Scientist: The target is flavodoxin from Megasphaera elsdenii: MVEIVYWSGTGNTEAMANEIEAAVKAAGADVESVRFEDTNVDDVASKDVILLGCPAMGSEELEDSVVEPFFTDLAPKLKGKKVGLFGSYGWGSGEWMDAWKQRTEDTGATVIGTAIVNEMPDNAPECKELGEAAAKA

The starting antibody Fv, with heavy (HC) and light (LC) chains each numbered sequentially, is: VH: QVQLVQSGAEVKKPGASVKVSCKASGYTFRYSATNWMRQAPGQGLEWMGWISILGDRKTYADKFQGRVTFTLDTSISTAYMELSRLRSDDTAVYYCARTILENSLRLDYWGQGTLVTVSS VL: DVVMTQSPLSLPVTLGQPASISCRSSQSLVNRNGKSNLHWYLQKPGQSPQLLIYLASKRFSGVPDRFSGSGSGTDFTLKISRVEAEDVGVYYCMQGFYLPLTFGQGTKLEIK

The two are predicted to dock like this:
Amino acid sequence: MVEIVYWSGTGNTEAMANEIEAAVKAAGADVESVRFEDTNVDDVASKDVILLGCPAMGSEELEDSVVEPFFTDLAPKLKGKKVGLFGSYGWGSGEWMDAWKQRTEDTGATVIGTAIVNEMPDNAPECKELGEAAAKA
Amino acid sequence: QVQLVQSGAEVKKPGASVKVSCKASGYTFRYSATNWMRQAPGQGLEWMGWISILGDRKTYADKFQGRVTFTLDTSISTAYMELSRLRSDDTAVYYCARTILENSLRLDYWGQGTLVTVSS
Amino acid sequence: DVVMTQSPLSLPVTLGQPASISCRSSQSLVNRNGKSNLHWYLQKPGQSPQLLIYLASKRFSGVPDRFSGSGSGTDFTLKISRVEAEDVGVYYCMQGFYLPLTFGQGTKLEIK
């Protein structure tokens, strides 16, 4: 079971979550998708393959009212987990994702892939690749 | 409906300061940045900088560094631009404009402009 | 700073005829996903600027389909297929990839 958890303000990261979910299904694995607001840390930490989605906020930041507190509480529970990260950005060159990947690796998780897209995912090969990687994990 | 409404025109003497307000409505102020531009009479547009709540970020264009201050009052969704030590060549229409932090740095909605005239 | 250069600076056009405005950037505006951070604005007489085209080719909400943008990297074009009286004003390109944000000099479109 692949768990997708995401936050989306303008819908771009939600569109990425939908693309990733479709790719996991197409690869033959069970998947569910939920917003950060609609789940809790213990439920997410119970999963073996976890995909977390958040857009770049202010070019280099995670969303700080929902996602940042959730990840801070989740991080101590990620050791040994397989984690993928995804999100859209409007500006910058993906630094929030590089930092988020490093934070996730520092927990003892294995980062199985990342996917970033500028604004709406018109062509999202990274989303397909991440979904396929998650299905095989 | 997205709106940015600016304070009214001002006449100042050289050496004074001016503070222009930009009140936002129809959007989530927290997830946006407010940009400031100016346009001298008959001239093009010049970016002065921006401010946002998220990331606690302010950026001032080098030309204005040391003379301009951006502030926010989040309780009333209002951004402020204060320009000090005014000179006659600061006479311009000053605009605020929004960027959505998740989007490319495009100025999708603009205030109506505030004419600041600096004359002795 | 990235220099944005527009051509022409003055564009008299007969009503109903096409118009074309060129914008060149001193540096590439292409992000890692292949989109160019180039935006077009119209400032009608006595008004504030309004967004027309973003990311080189995408029309902003409410912009008529007679406006189109094209180009990538450093060379960009705004086209109006049939100029109407309400299209009069000054057109600006702006790059949104590097700080400071920088505008072209403007192209004044007039009906002749």

Colleague: All structures and binding effects here are computed predictions, not laboratory measurements.

Scientist: What does HC I100L with LC N33W/L55K do?

Colleague: Predicted affinity decreases, so the starting design remains our reference, the best so far. Neither has a reliably placed complex, so contacts cannot say why.

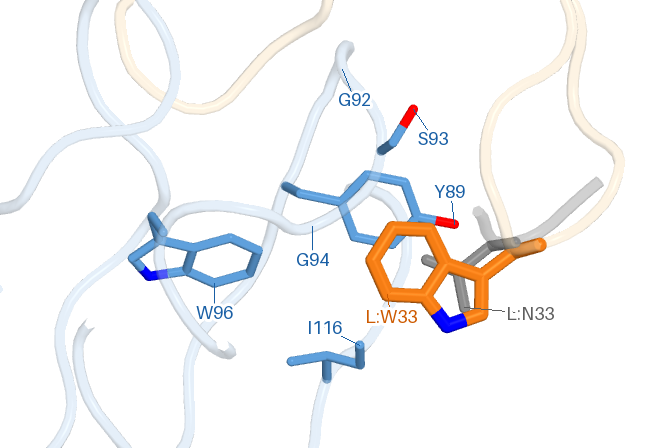
LC N33W near target Y89, W96 and I116, with the old binder overlaid on the new pose, the old side chain gray, the new orange and target residues blue. Only one of the repeated predictions is pictured each time, with dashes for its possible hydrogen bonds; the text goes by what most predictions agree on, which may be fewer bonds.

Scientist: And HC G55R/L105G with LC Y98F?

Colleague: Predicted affinity is essentially unchanged, and the reference stays. The binding geometry is still uncertain.

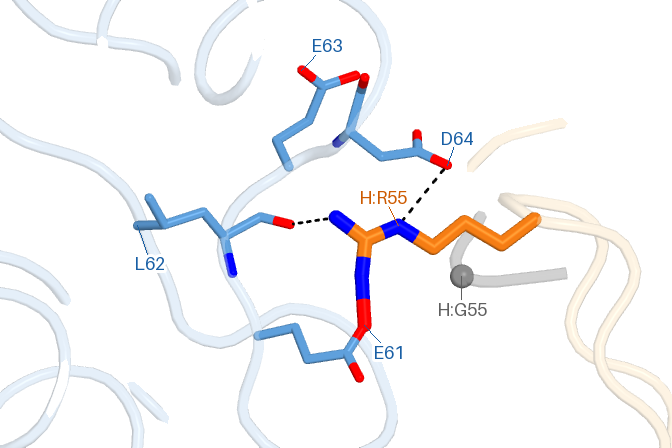
Overlay of HC G55R near target E61, L62, E63 and D64.

Scientist: How about HC S104D/L105R with LC N33W?

Colleague: This variant is expected to be a weaker binder. It adds opposite charges to CDR-H3, but without a dependable pose their partners are unknown.

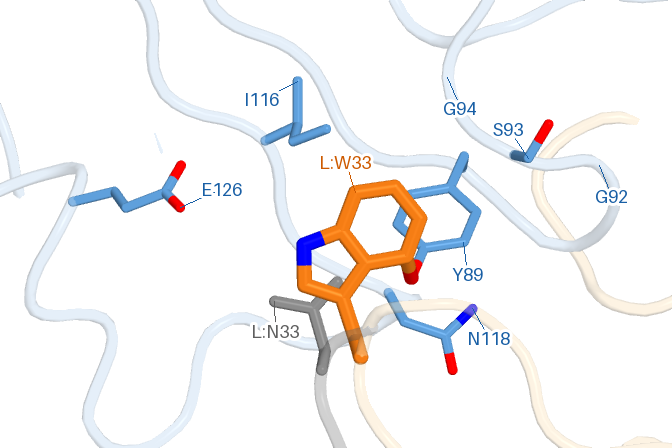
LC N33W near target Y89, I116 and N118.

Scientist: What follows from HC E102L/S104K with LC L55N?

Colleague: A decrease in predicted affinity. CDR-H3 becomes more positive, though its place on the target remains unresolved.

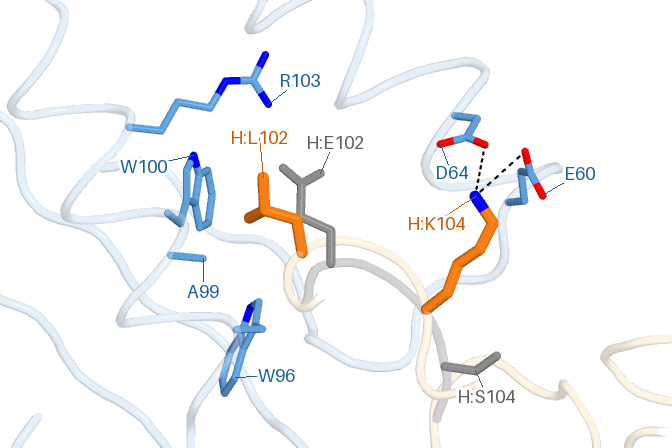
Overlay of HC E102L/S104K near target E60, D64 and W100.

Scientist: What about LC K35F alone?

Colleague: Weaker binding is expected. An aromatic ring replaces a charge in CDR-L1, with no trustworthy contacts to explain the loss.

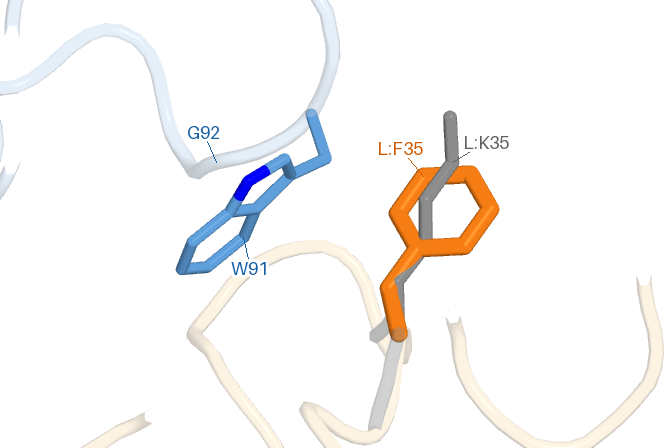
Overlay of LC K35F near target W91 and G92.

Scientist: And HC L105M with LC R32N/L55H?

Colleague: Predicted affinity decreases. The docking is too uncertain to suggest a cause.

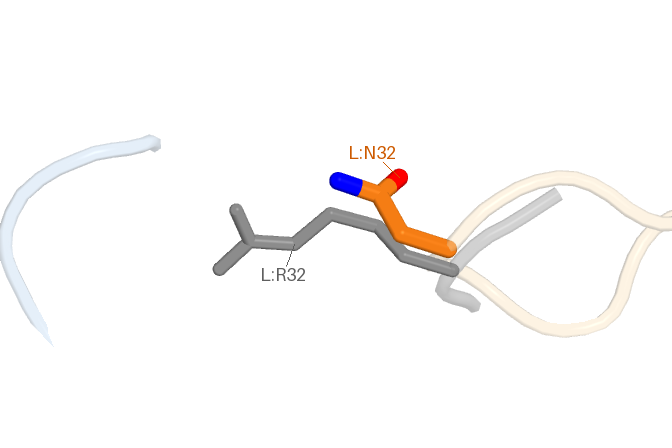
Overlay of LC R32N, with no target residue close enough to draw.

Scientist: How does HC K58S/N103E with LC F60A fare?

Colleague: It is expected to bind more weakly than the start, which is still the reference. Extra negative charge might suit this acidic target poorly, but no settled pose supports that inference.

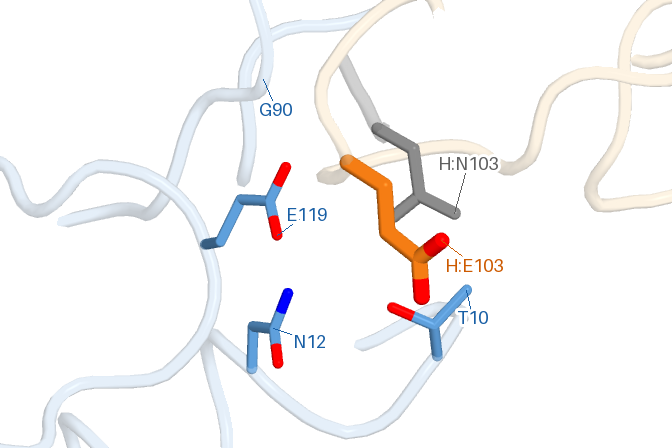
HC N103E near target T10, N12, G90 and E119.

Scientist: What does HC G55R do by itself?

Colleague: Predicted affinity increases greatly, and this becomes the reference. The complex now has a well-defined pose. The arginine, in CDR-H2, forms salt bridges with target E61 and E68 and hydrogen-bonds to the backbone of target L62, while its own backbone bonds to target D64. Glycine has no side chain to pair with this acidic patch, so the long, positive arginine plausibly anchors the antibody. The same mutation brings no gain alongside HC L105G and LC Y98F, suggesting that one or both offset it there.

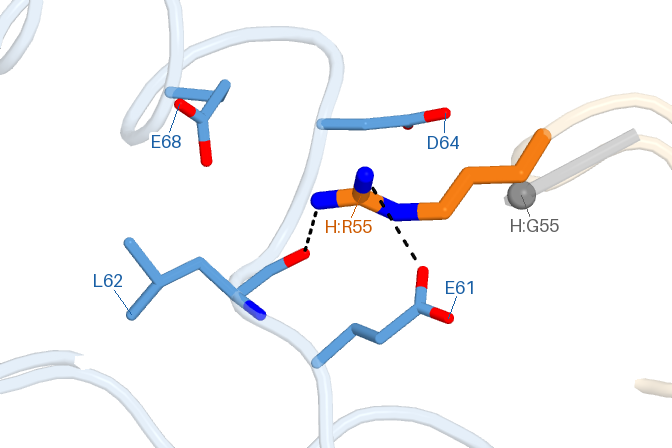
Overlay of HC G55R near target E61, L62, D64 and E68.

Scientist: On that background, what about HC I100D/L105S with LC N37Y?

Colleague: Predicted affinity decreases sharply, and the pose becomes unreliable. In the reference, HC L105 rests against target W91, while HC I100 and LC N37 only graze target T10 and G90, respectively. Lost hydrophobic contact, added charge or crowding by tyrosine could each contribute.

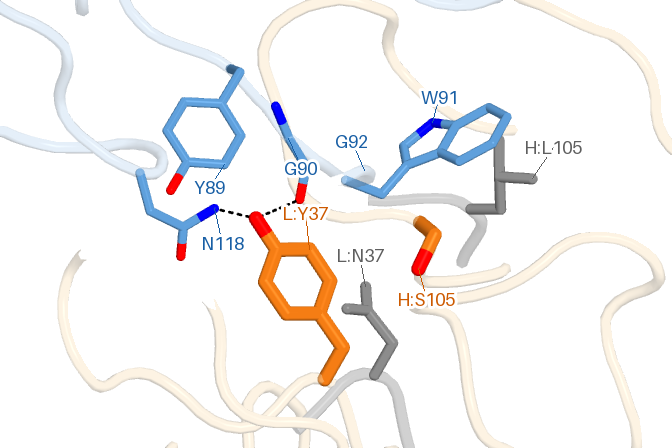
LC N37Y and HC L105S near target Y89, G90 and W91.

Scientist: And HC Y31L/E102N with LC N31W?

Colleague: A much weaker binder is expected, with no clear placement. All three original residues make polar contacts. HC Y31 lies against target W7 and M57 and hydrogen-bonds to target E63 and S65. HC E102 bonds to the backbone of target G9 and T10, and LC N31 to target N118. Leucine lacks tyrosine's hydroxyl, asparagine lacks glutamate's reach and charge, and tryptophan is far bulkier than asparagine, so any of them could disrupt the fit.

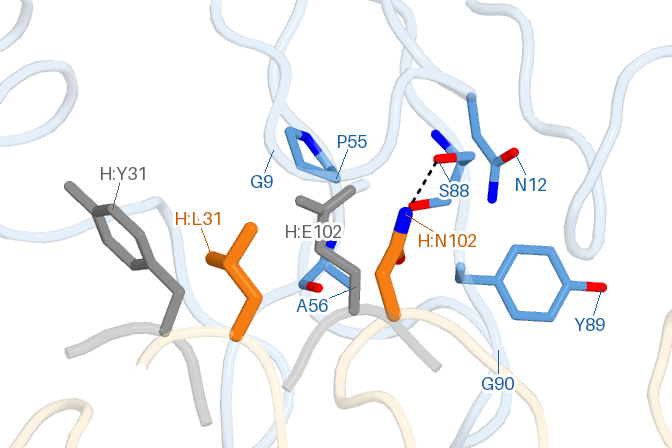
HC Y31L/E102N near target G9, P55 and G90.

Scientist: What happens with HC L54F/L105S and LC Y98H?

Colleague: Predicted affinity decreases, so the reference holds. In CDR-H2, HC F54 keeps leucine's contacts with target M57 and D64 and adds target G58 and E61 through E63. HC S105 still meets target W91, while LC H98 has no steady partner. Elsewhere some contacts appear, but HC R55 loses its backbone bond to target D64. A broader footprint at one position does not guarantee a better variant.

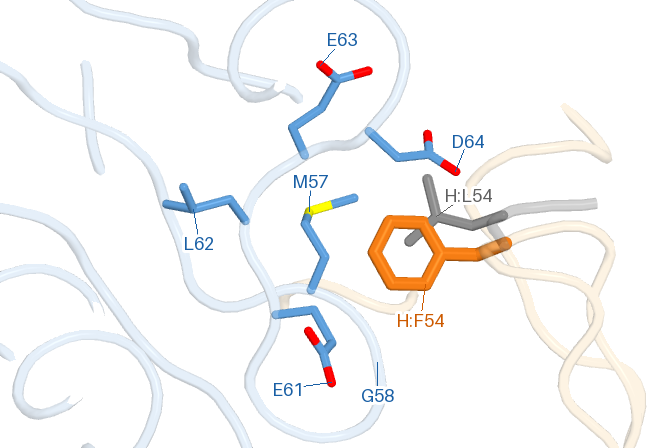
HC L54F near target M57, G58 and E61 through D64.

Scientist: And HC L54F/N103Y/L105S?

Colleague: It is expected to be a slightly weaker binder and is not kept. HC F54 spreads as before, HC Y103 leans on target T10 and E119, which asparagine only brushes, and HC S105 hydrogen-bonds to target W91. However, HC R30 loses its salt bridge to target D64, and HC Y31 its hydrogen bond to target E63. Those CDR-H1 losses may outweigh the gains.

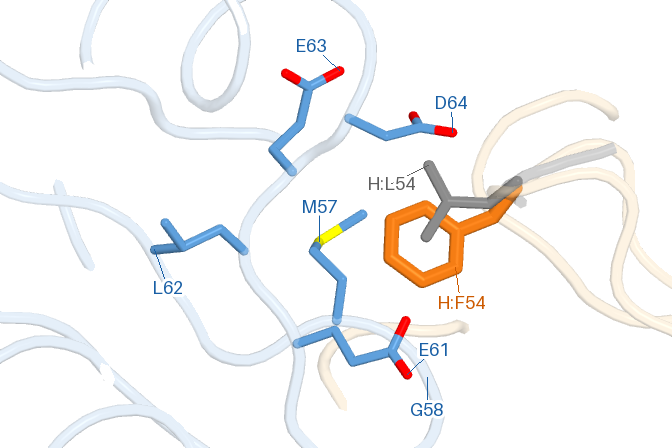
HC L54F beside target M57, G58 and E61 through D64.

Scientist: What comes of HC T99I/L105G with LC N33H?

Colleague: Predicted affinity increases, and these mutations join HC G55R in the reference. HC I99 gains contact with target W91 as HC G105 nearly gives it up, so a different hydrophobic side chain in CDR-H3 meets the tryptophan. In CDR-L1, LC H33 keeps asparagine's contacts with target Y89 and N118, extends to target I116 and V117, and hydrogen-bonds to the I116 backbone. Histidine's polar ring may suit these strands by offering both surface and hydrogen bonds, but no mutation can be credited separately.

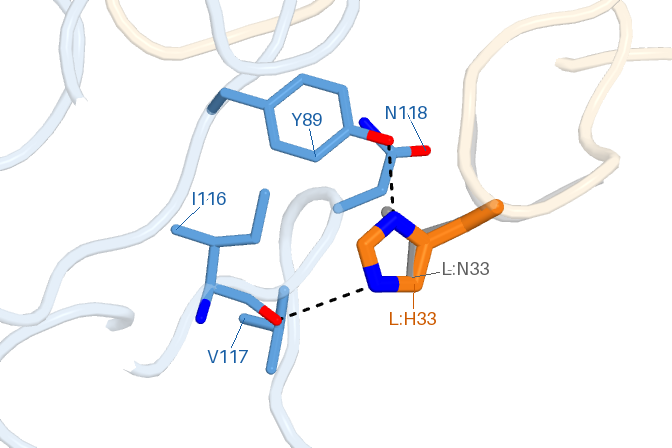
LC N33H near target Y89, I116, V117 and N118.

Scientist: How about HC R55H/E102N/S104Y?

Colleague: There is a large decrease in predicted affinity, and the pose is no longer dependable. Histidine is shorter than arginine and mostly neutral, so it probably cannot sustain the salt bridges to target E61 and E68. The variant also replaces HC E102, which holds target G9 and T10, and HC S104, which hydrogen-bonds to target E119. Any of these could matter.

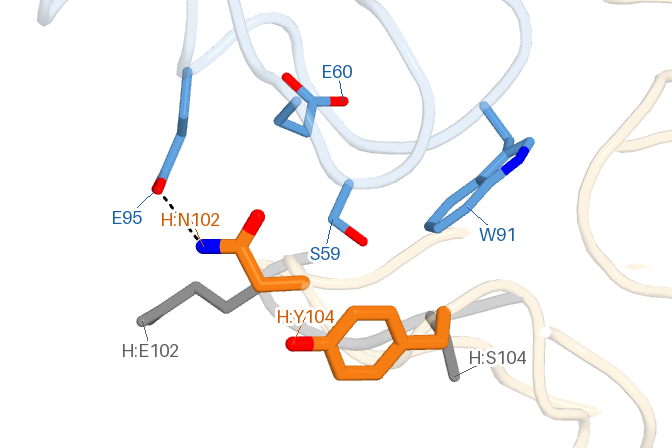
Overlay of HC E102N/S104Y near target S59, E60, W91 and E95.

Scientist: And HC N103T with LC R32S/H33M?

Colleague: This is expected to be a far weaker binder, and its placement is uncertain. In the reference, LC R32 forms a salt bridge with target D98 and bonds to the backbone of target S93. Serine lacks that charge and reach, while methionine cannot reproduce the side-chain hydrogen bonds of LC H33. CDR-L1 may lose its hold, although changing HC N103, beside target W91 and E119, could also hurt.

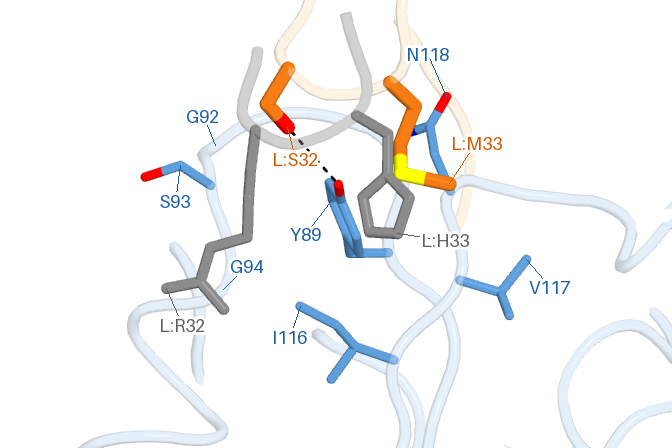
LC R32S/H33M near target Y89, S93, I116 and N118.

Scientist: What does HC W50F with LC F97D/L101M do?

Colleague: Predicted affinity decreases, leaving the reference in place. All three original side chains lie against target W91. LC M101 still does, but HC F50 loses steady contact, and LC D97 trades aromatic packing for a backbone hydrogen bond. HC I99 also loses its contact there. New polar contacts appear, yet they seemingly fail to compensate for the thinner hydrophobic cover around the tryptophan.

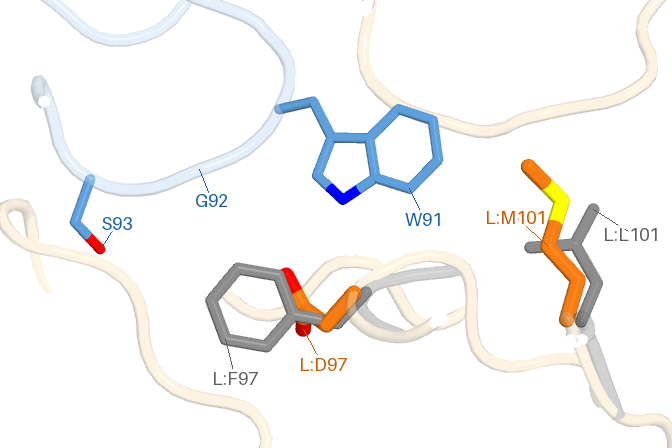
LC F97D/L101M near target W91, G92 and S93.

Scientist: What about HC L54F with LC V30L/Y98H?

Colleague: It is expected to be a stronger binder and becomes the reference. HC F54 keeps target M57 and D64 and adds target E61, L62 and E63, while neither LC position has a steady target contact before or after. The broader ring is a plausible cause, though indirect LC effects remain possible. Both earlier HC L54F variants carry HC L105S on a different background and lose contacts elsewhere, which may explain the contrast.

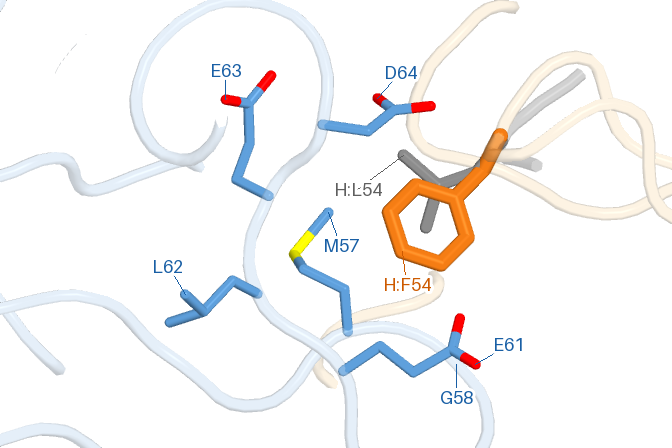
HC L54F among target M57, G58 and E61 through D64.

Scientist: And HC I100N/G105S with LC H33N?

Colleague: Predicted affinity decreases greatly, so the reference stands. LC N33 still reaches target Y89 and N118 but loses histidine's contacts with target I116 and V117. The mutated HC positions only skim the target before and after. Despite some gains elsewhere, HC F54 loses target L62 and E63, and HC R55 its backbone bond to target D64, suggesting a wider shift in fit.

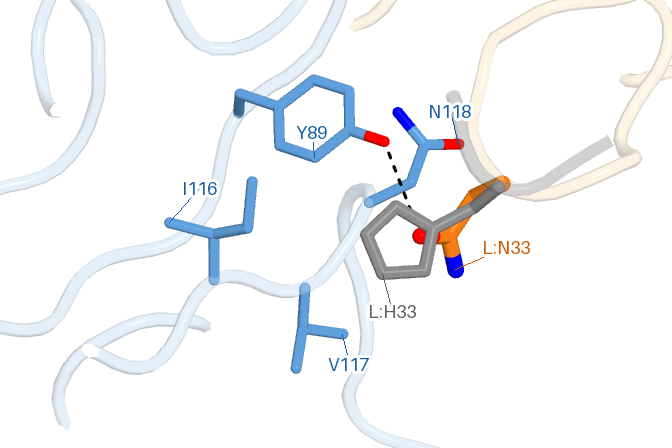
LC H33N near target Y89, I116, V117 and N118.

Scientist: Which design is best overall?

Colleague: The one carrying HC L54F/G55R/T99I/L105G and LC V30L/N33H/Y98H. Its interface is confidently modelled, and it is expected to be a far stronger binder than the start. Its sequence is: VH: QVQLVQSGAEVKKPGASVKVSCKASGYTFRYSATNWMRQAPGQGLEWMGWISIFRDRKTYADKFQGRVTFTLDTSISTAYMELSRLRSDDTAVYYCARIILENSGRLDYWGQGTLVTVSS VL: DVVMTQSPLSLPVTLGQPASISCRSSQSLLNRHGKSNLHWYLQKPGQSPQLLIYLASKRFSGVPDRFSGSGSGTDFTLKISRVEAEDVGVYYCMQGFHLPLTFGQGTKLEIK

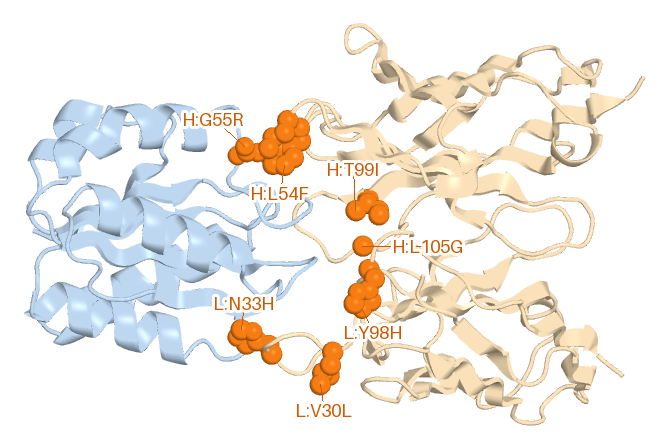
The final complex, with the target pale blue, the binder pale orange and side chains that differ from the start as orange spheres.

Scientist: What does this target want from a binder?

Colleague: The predictions favor positive side chains facing its acidic patch: above all HC R55 at target E61 and E68, supported by HC R57 at target E61 and HC R30 at target D64. Aromatic HC Y31 and F54 cover target M57 and its neighbors. Target W91 appears to prefer hydrophobic company, supplied by HC I99 and LC F97, L99 and L101.

The favored polar contacts come from glutamate at HC 102 for target G9 and T10, serine and arginine at HC 104 and 106 for target E119, and LC N31, R32 and H33 along target Y89, S93 and I116 through N118.

The predictions argue against shortening those charged side chains or thinning the cover on target W91. Every variant with serine at HC 105 also fares worse, though always alongside other mutations. Among the gains, only HC G55R is isolated, so the others are best treated as favored combinations.